Designing a minibinder against a ribosomal protein L29 domain protein

The target was a 50S ribosomal protein L29 domain protein, with this sequence: MVRSLKMRDVKELEELLSSYRFLKVEINDLKLRELEEQINLKDEIKKRERKIARIDNAIKSLNHKERLVINERYLEGMGRQSWKLISKSLFLSRTRCYELKVSALNKLNKII

The starting design was a 73-residue minibinder: SEEEEGEDLSLEEFYERMERLGYSEDFTRLYFEDEFGVDIEEAGPENNRARWRRHTREALADMEAENAEEAQQ

Predicted starting complex, target first:
């Protein structure tokens, strides 16, 4: 069965968002290696910085509640938080949190 | 807890199992449309049994994994 391009794009977007915190850690590690080993890793750093900049720019399109949900689900923590925990943290129903995630990802998918 | 492996759940039975895991019908409808790209009422077992079976199994497994990850945190 052929999948729609929209569904494939959303999964790639989720993977990119989930990598956000790891990209920051990797950049810090690469910068430390440059200093310690006196080697040039600027291309590797710039590739990761561009991914972060794309995410940061796209997030500007979201309203406040959408940003909170995206932060909790994708950008913060070593693993994404469950819908139950996000719901409790934001004082919103699980359904409302999921609605905000859908709305947010649709907006982000148009920009990234 | 492992979900029941019945070959085909009715829509009502699927909703009931999601509710047991803590997910309302409203949540389930949104989740199903978002994850699988089809209206849950159009995806029913009458229209495509193999796809319905796969999607309901995936949905239940995903929500069980959500609940298990919370318990480990």
């Amino acid at each position: 069965m052929v999948r729609s391009l929209k569904m494939r794009d959303v999964k790639e977007l989720e993977e990119l968002l989930s990598s956000y915190r790891f990209l920051k850690v990797e950049i810090n590690d690469l910068k430390l290696r440059e200093l310690e080993e006196q080697i040039n890793l600027k291309d590797e750093i710039k590739k990761r910085e561009r991914k972060i900049a794309r995410i940061d720019n796209a997030i500007k399109s979201l309203n406040h509640k959408e940003r909170l949900v995206i932060n909790e689900r994708y950008l913060e923590g070593m693993g994404r938080q469950s819908w139950k925990l996000i719901s409790k943290s934001l004082f919103l129903s699980r359904t409302r949190c999921y609605e905000l995630k859908v709305s947010a990802l649709n907006k982000l998918n148009k920009i990234i | 807890s492992e979900e029941e492996e019945g070959e085909d759940l009715s829509l009502e039975e699927f909703y009931e199992r999601m509710e047991r895991l803590g997910y309302s019908e409203d949540f389930t409808r949104l989740y199903f449309e978002d994850e699988f790209g089809v209206d849950i009422e159009e995806a029913g077992p009458e229209n495509n049994r193999a796809r319905w079976r796969r999607h309901t199994r995936e949905a239940l497994a995903d929500m069980e994994a959500e609940n298990a990850e919370e318990a480990q945190q």

The site comprised the target's R73, its R80–S82 loop and the adjoining W83, K84 and L85, and a helical stretch containing R94, T95, Y98, E99, K101 and V102. The binder's second helix and the loop before it faced that stretch, while its third helix faced the region around W83. All structures and binding effects described here were computed, not measured. Each variant was built from and compared with the parent, the best design so far.

The first variant, G22E with F27N, was a far poorer predicted binder and could not be placed reliably on the target. In the parent, the backbone of loop residue G22 hydrogen-bonded to the target's R94, and F27 in helix 2 lay against R94, T95 and Y98. Asparagine offers little of that ring's nonpolar surface, though either mutation could have been responsible.

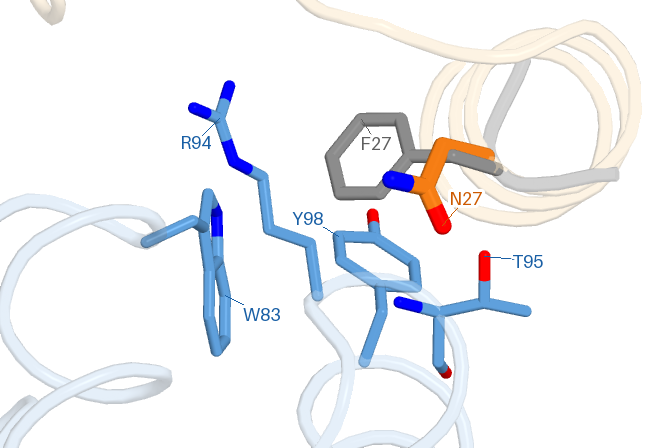
F27N overlaid on the parent's pose, with the old side chain gray, the new one orange and target W83, R94, T95 and Y98 blue. Here and below, any dashes link polar atoms that lie close in one sampled model; the text goes by what most predictions agree on, which may be fewer bonds.

E66Q with Q73N also gave a much poorer predicted binder, with no dependable pose. The parent's E66, in helix 3, formed salt bridges with target R73 and R80, touched W83 and hydrogen-bonded to its backbone. The binder's terminal Q73 only grazed R80 and L85, so removing the charge at 66 seemed the likelier cause.

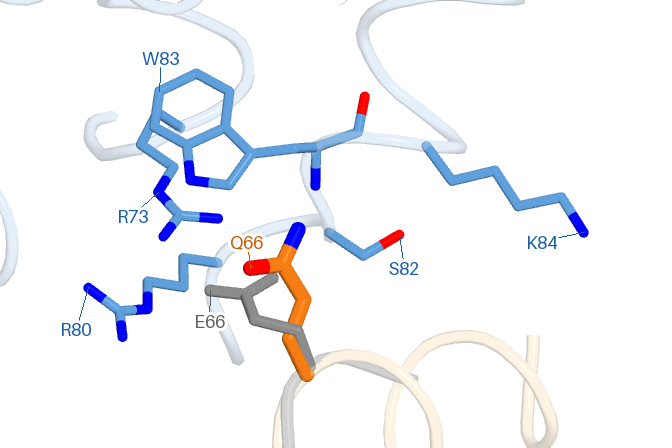
E66Q overlaid on the parent's pose near target R73, R80 and W83.

Combining G22D and Y23Q made a far poorer predicted binder whose placement was uncertain. Both loop residues had contacted target R94. Glycine permits backbone shapes that other residues resist, so replacing it may have disturbed the loop, which also lost its tyrosine ring.

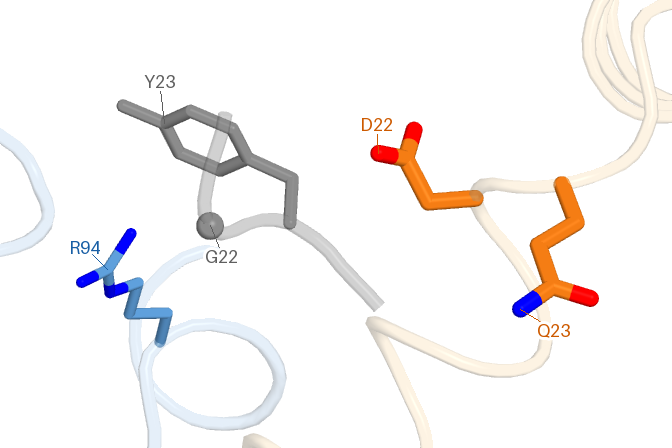
G22D and Y23Q overlaid on the parent's pose beside target R94.

E19D with L30V produced a better predicted binder and became the parent. Position 19, in helix 1, made no lasting target contact before or after. In helix 2, valine kept leucine's contacts with target Y98 and E99, perhaps fitting more compactly. Elsewhere, binder E70 traded L85 for S82, and binder S24 lost its hydrogen bond to T95. These changes did not clearly explain the gain.

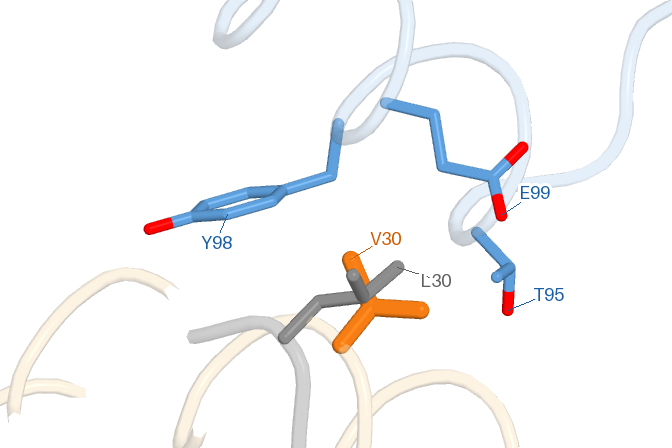
L30V beside target T95, Y98 and E99.

The variant carrying E35F and E66D was a much poorer predicted binder and lacked a trustworthy pose. E35, in helix 2, had only brushed target Y98 in this parent. Aspartate preserved the charge at 66 but is one carbon shorter, which may have hindered reaching the target's arginines and W83 together.

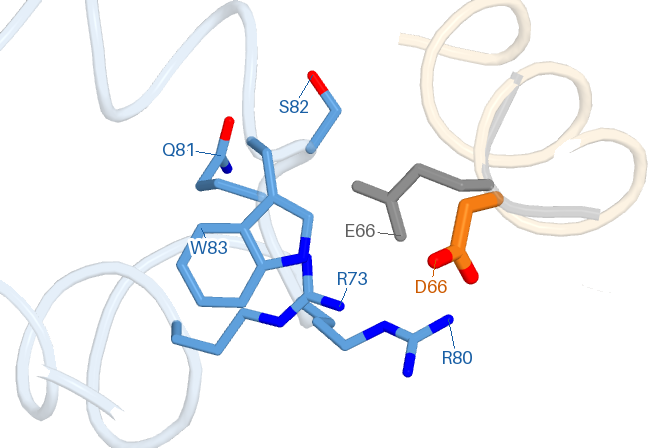
E66D overlaid on the parent's pose near target R73, R80 and W83.

E35R and E69M together yielded a far better predicted binder, and both were carried forward. R35 made no persistent target contact. In helix 3, E69 had formed a salt bridge with target R80, whereas methionine rested against R80 and S82; binder E66 also lost its bridge to R80. A flexible nonpolar side chain may suit this loop, since arginine has a hydrocarbon stem as well as a charged tip, but neither mutation was tested alone.

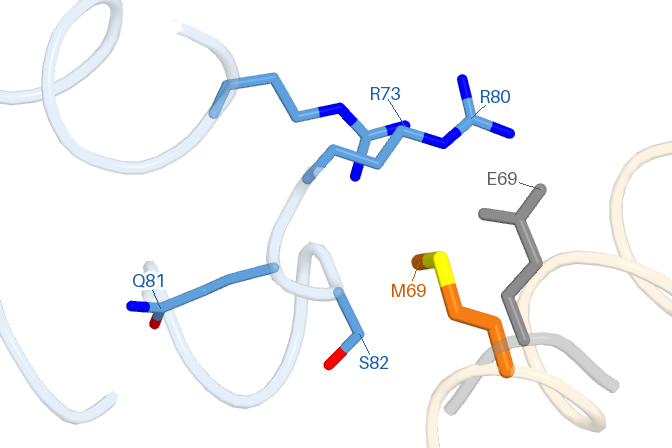
E69M beside target R73, R80, Q81 and S82.

With G22M and E66R, the design was a far poorer predicted binder, and its position on the target was unresolved. The mutations replaced the glycine next to target R94 and reversed the charge that had paired with target R73, where repulsion would be expected.

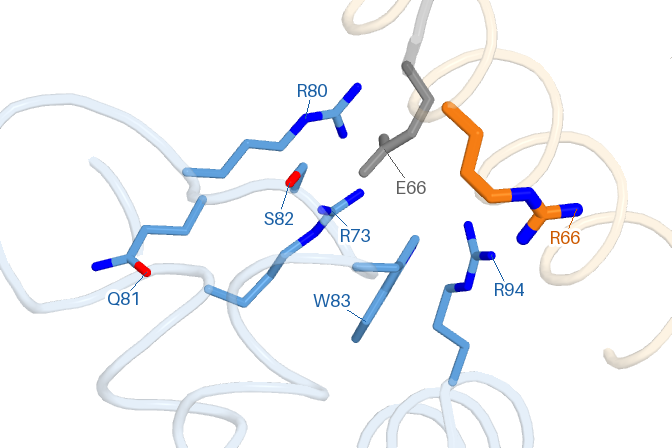
E66R overlaid on the parent's pose near target R73, R80 and W83.

F27K with E33D likewise gave a much poorer predicted binder without a reliable pose. E33, in helix 2, had no lasting target contact, while F27 nestled among target W83, R94, T95 and Y98 and hydrogen-bonded through its backbone to T95. Lysine probably suited this spot badly, lacking the ring and bringing positive charge near R94.

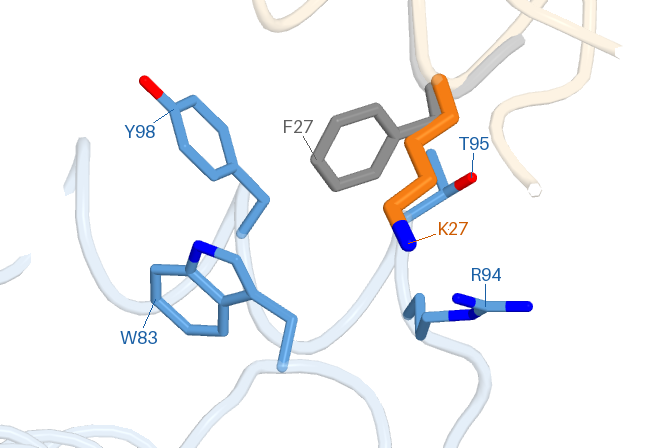
F27K overlaid on the parent's pose among target W83, R94, T95 and Y98.

Y23K with E33R was a poorer predicted binder. Position 33 still made no consistent contact. Y23 had only skimmed target R94, but lysine put a like charge beside it, a plausible source of the decline. Binder G22 lost its hydrogen bond to R94 and F27 its contact with W83, although E70 gained a salt bridge with R94.

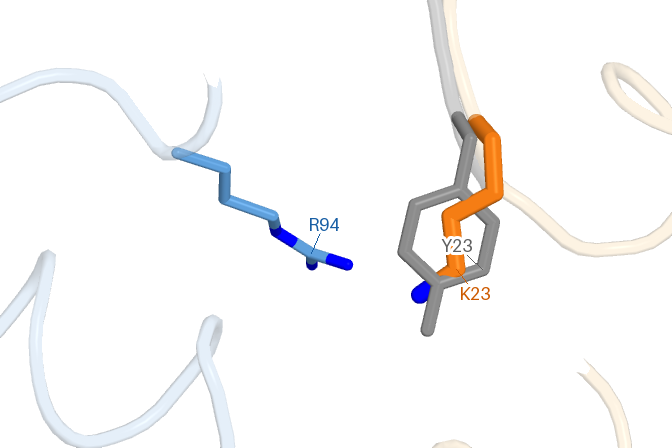
Y23K beside target R94.

Pairing F27N with D34S gave a far poorer predicted binder that could not be positioned with confidence. The parent's D34, in helix 2, hydrogen-bonded to target Y98, lay against Y98 and V102, and formed a salt bridge with K101. Serine cannot supply that charge, and the ring at 27 was gone too, so the effects could not be separated.

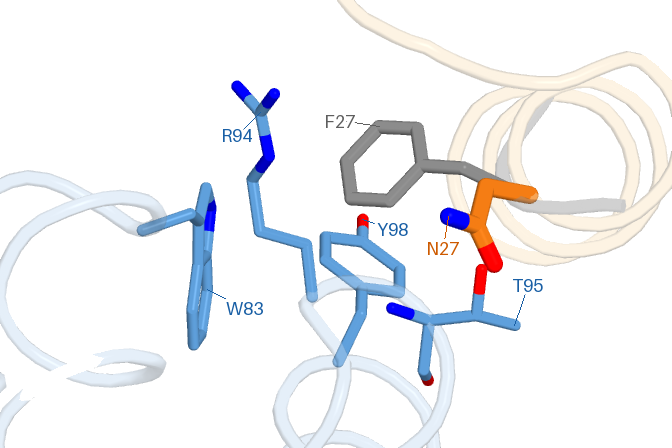
F27N overlaid on the parent's pose among target W83, R94, T95 and Y98.

D34N with M69S was also a much poorer predicted binder. Asparagine kept the contacts with target Y98 and V102, including the hydrogen bond, but lost the salt bridge to K101. Serine barely reached R80, giving up methionine's fit against R80 and S82. Either loss could have mattered, and binder E66 regaining its bridge to R80 did not compensate.

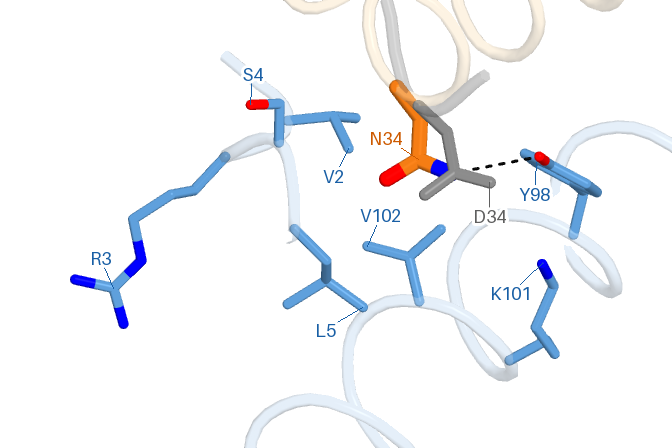
D34N beside target Y98, K101 and V102.

V30M and E66D made a far poorer predicted binder, with a shifted pose. Methionine still touched target Y98 and E99. Aspartate retained the bridge to target R73 and the hydrogen bond to the W83 backbone, but no longer nestled against W83. Binder F27 and Q73 lost hydrogen bonds to T95 and R80, respectively. Charge alone may therefore be insufficient at 66, though the longer residue at 30 could also have moved the binder.

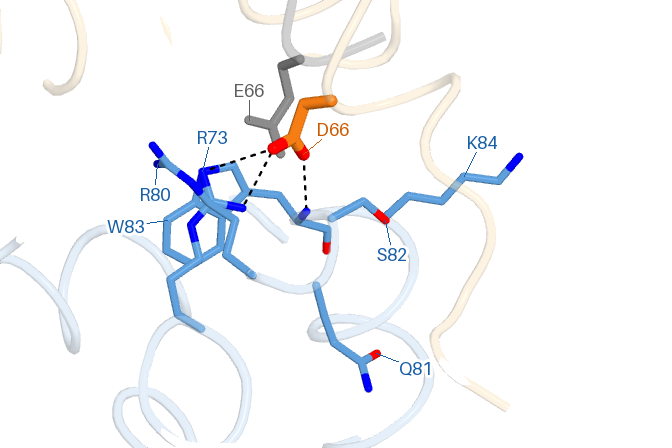
E66D near target R73, S82 and W83.

E33R with N48D was about as good a predicted binder as the parent, which was retained. Neither position 33 nor loop position 48 held a target contact before or after. Binder F27 lost touch with W83 at no apparent cost. This tolerance of E33R suggested that Y23K had caused the earlier pair's decline.

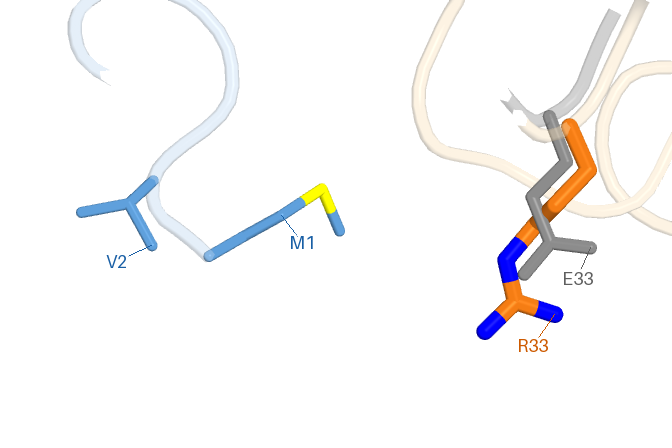
E33R near target M1 and V2.

The G37K and E66Q variant was a much poorer predicted binder. Loop position 37 made no stable target contact with either residue. Glutamine at 66 touched only S82, losing the bridge to target R73 and its interactions with W83, while binder M69 slipped off R80. A new bridge from binder E70 to R94 did not make up for this, again suggesting a need for glutamate at 66.

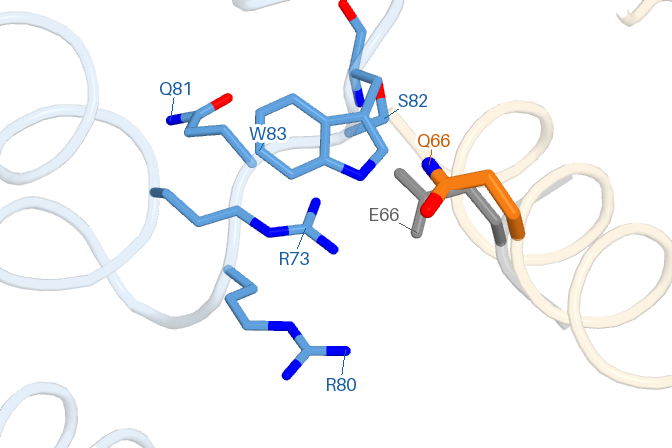
E66Q near target R73, S82 and W83.

D34Q with E70Y proved a far poorer predicted binder. Glutamine touched target V102 but lost Y98 and K101. In helix 3, E70 had rested against S82 and K84, whereas tyrosine lay against K84 and L85 and hydrogen-bonded to K88. The losses at 34 may have outweighed these new contacts, although the tyrosine itself could have been unfavorable.

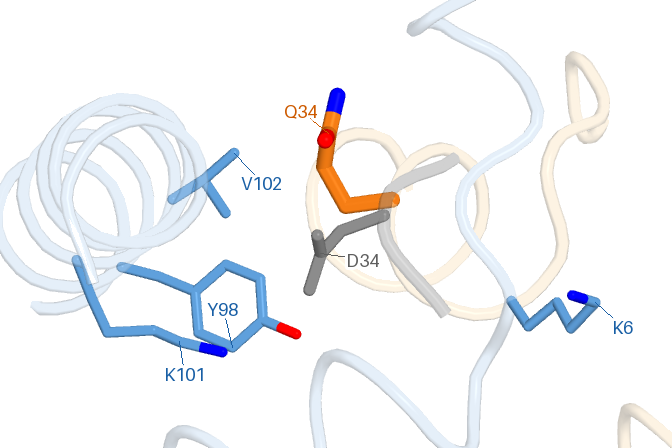
D34Q near target Y98, K101 and V102.

Y23D with D34E resulted in a much poorer predicted binder with no credible pose. Aspartate replaced the ring that had skimmed target R94, and offering an opposite charge there did not rescue the pair. Glutamate kept the charge at 34, but its extra length may have spoiled the joint fit to Y98 and K101.

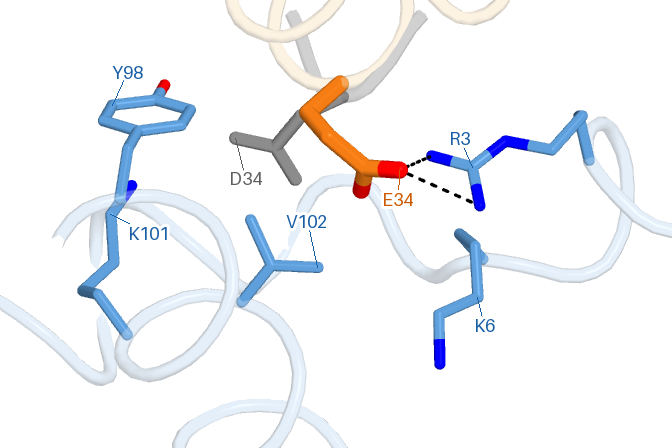
D34E overlaid on the parent's pose near target Y98, K101 and V102.

V30F with E33Y was a far poorer predicted binder. Phenylalanine kept valine's contacts with target Y98 and E99 and added M1 and V102. Tyrosine at the previously noncontacting position 33 reached M1 and R3, while binder F27 lost W83. The added contacts did not explain the decline, though crowding by the rings was possible.

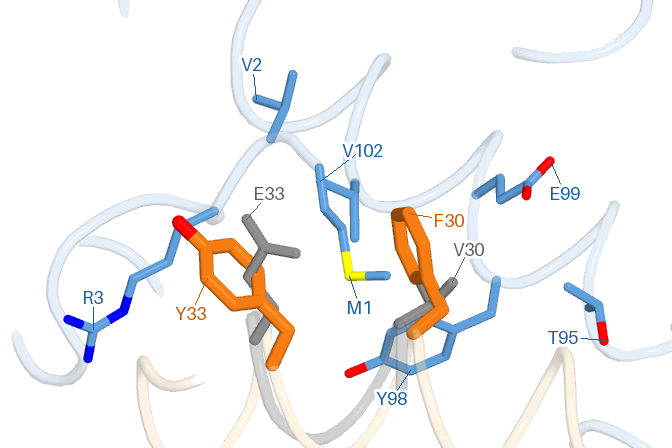
V30F and E33Y near target M1, R3, Y98, E99 and V102.

The best design carried E19D, L30V, E35R and E69M. It was a far better predicted binder than the start, with a confidently modelled interface: SEEEEGEDLSLEEFYERMDRLGYSEDFTRVYFEDRFGVDIEEAGPENNRARWRRHTREALADMEAENAMEAQQ

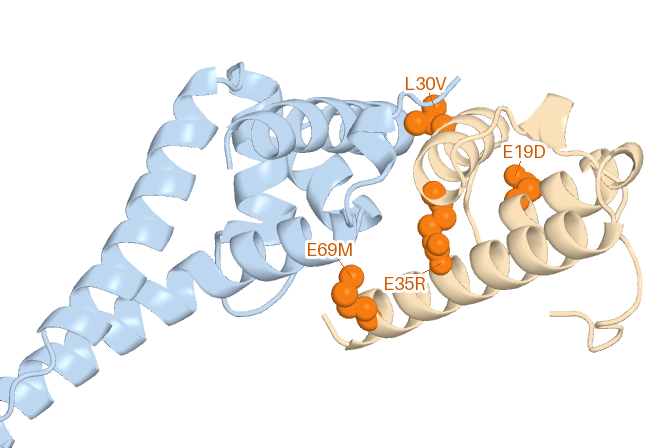
The final complex, with the target pale blue, the binder pale orange and side chains that differ from the start as orange spheres.

For this target, the predictions favored a binder that engaged both sides of the site. Along the Y98 helix, they favored the aromatic F27 against R94, T95 and Y98, a compact nonpolar V30 against Y98 and E99, and the short acidic D34 linking Y98 with K101. Binder Y31 also touched Y98 but was never varied, and G22 supplied a backbone hydrogen bond to R94. On the other side, they favored glutamate at 66 for target R73 and W83, and the flexible nonpolar M69 against R80 and S82, with binder E70 and Q73 contacting the Q81–L85 segment.

The predictions argued against polar replacements for F27, replacing G22, positive charge at 23, bulk at 30, and changing either the charge or the length of the acids at 34 and 66. Because mutations always came in pairs, each of these preferences remained an inference.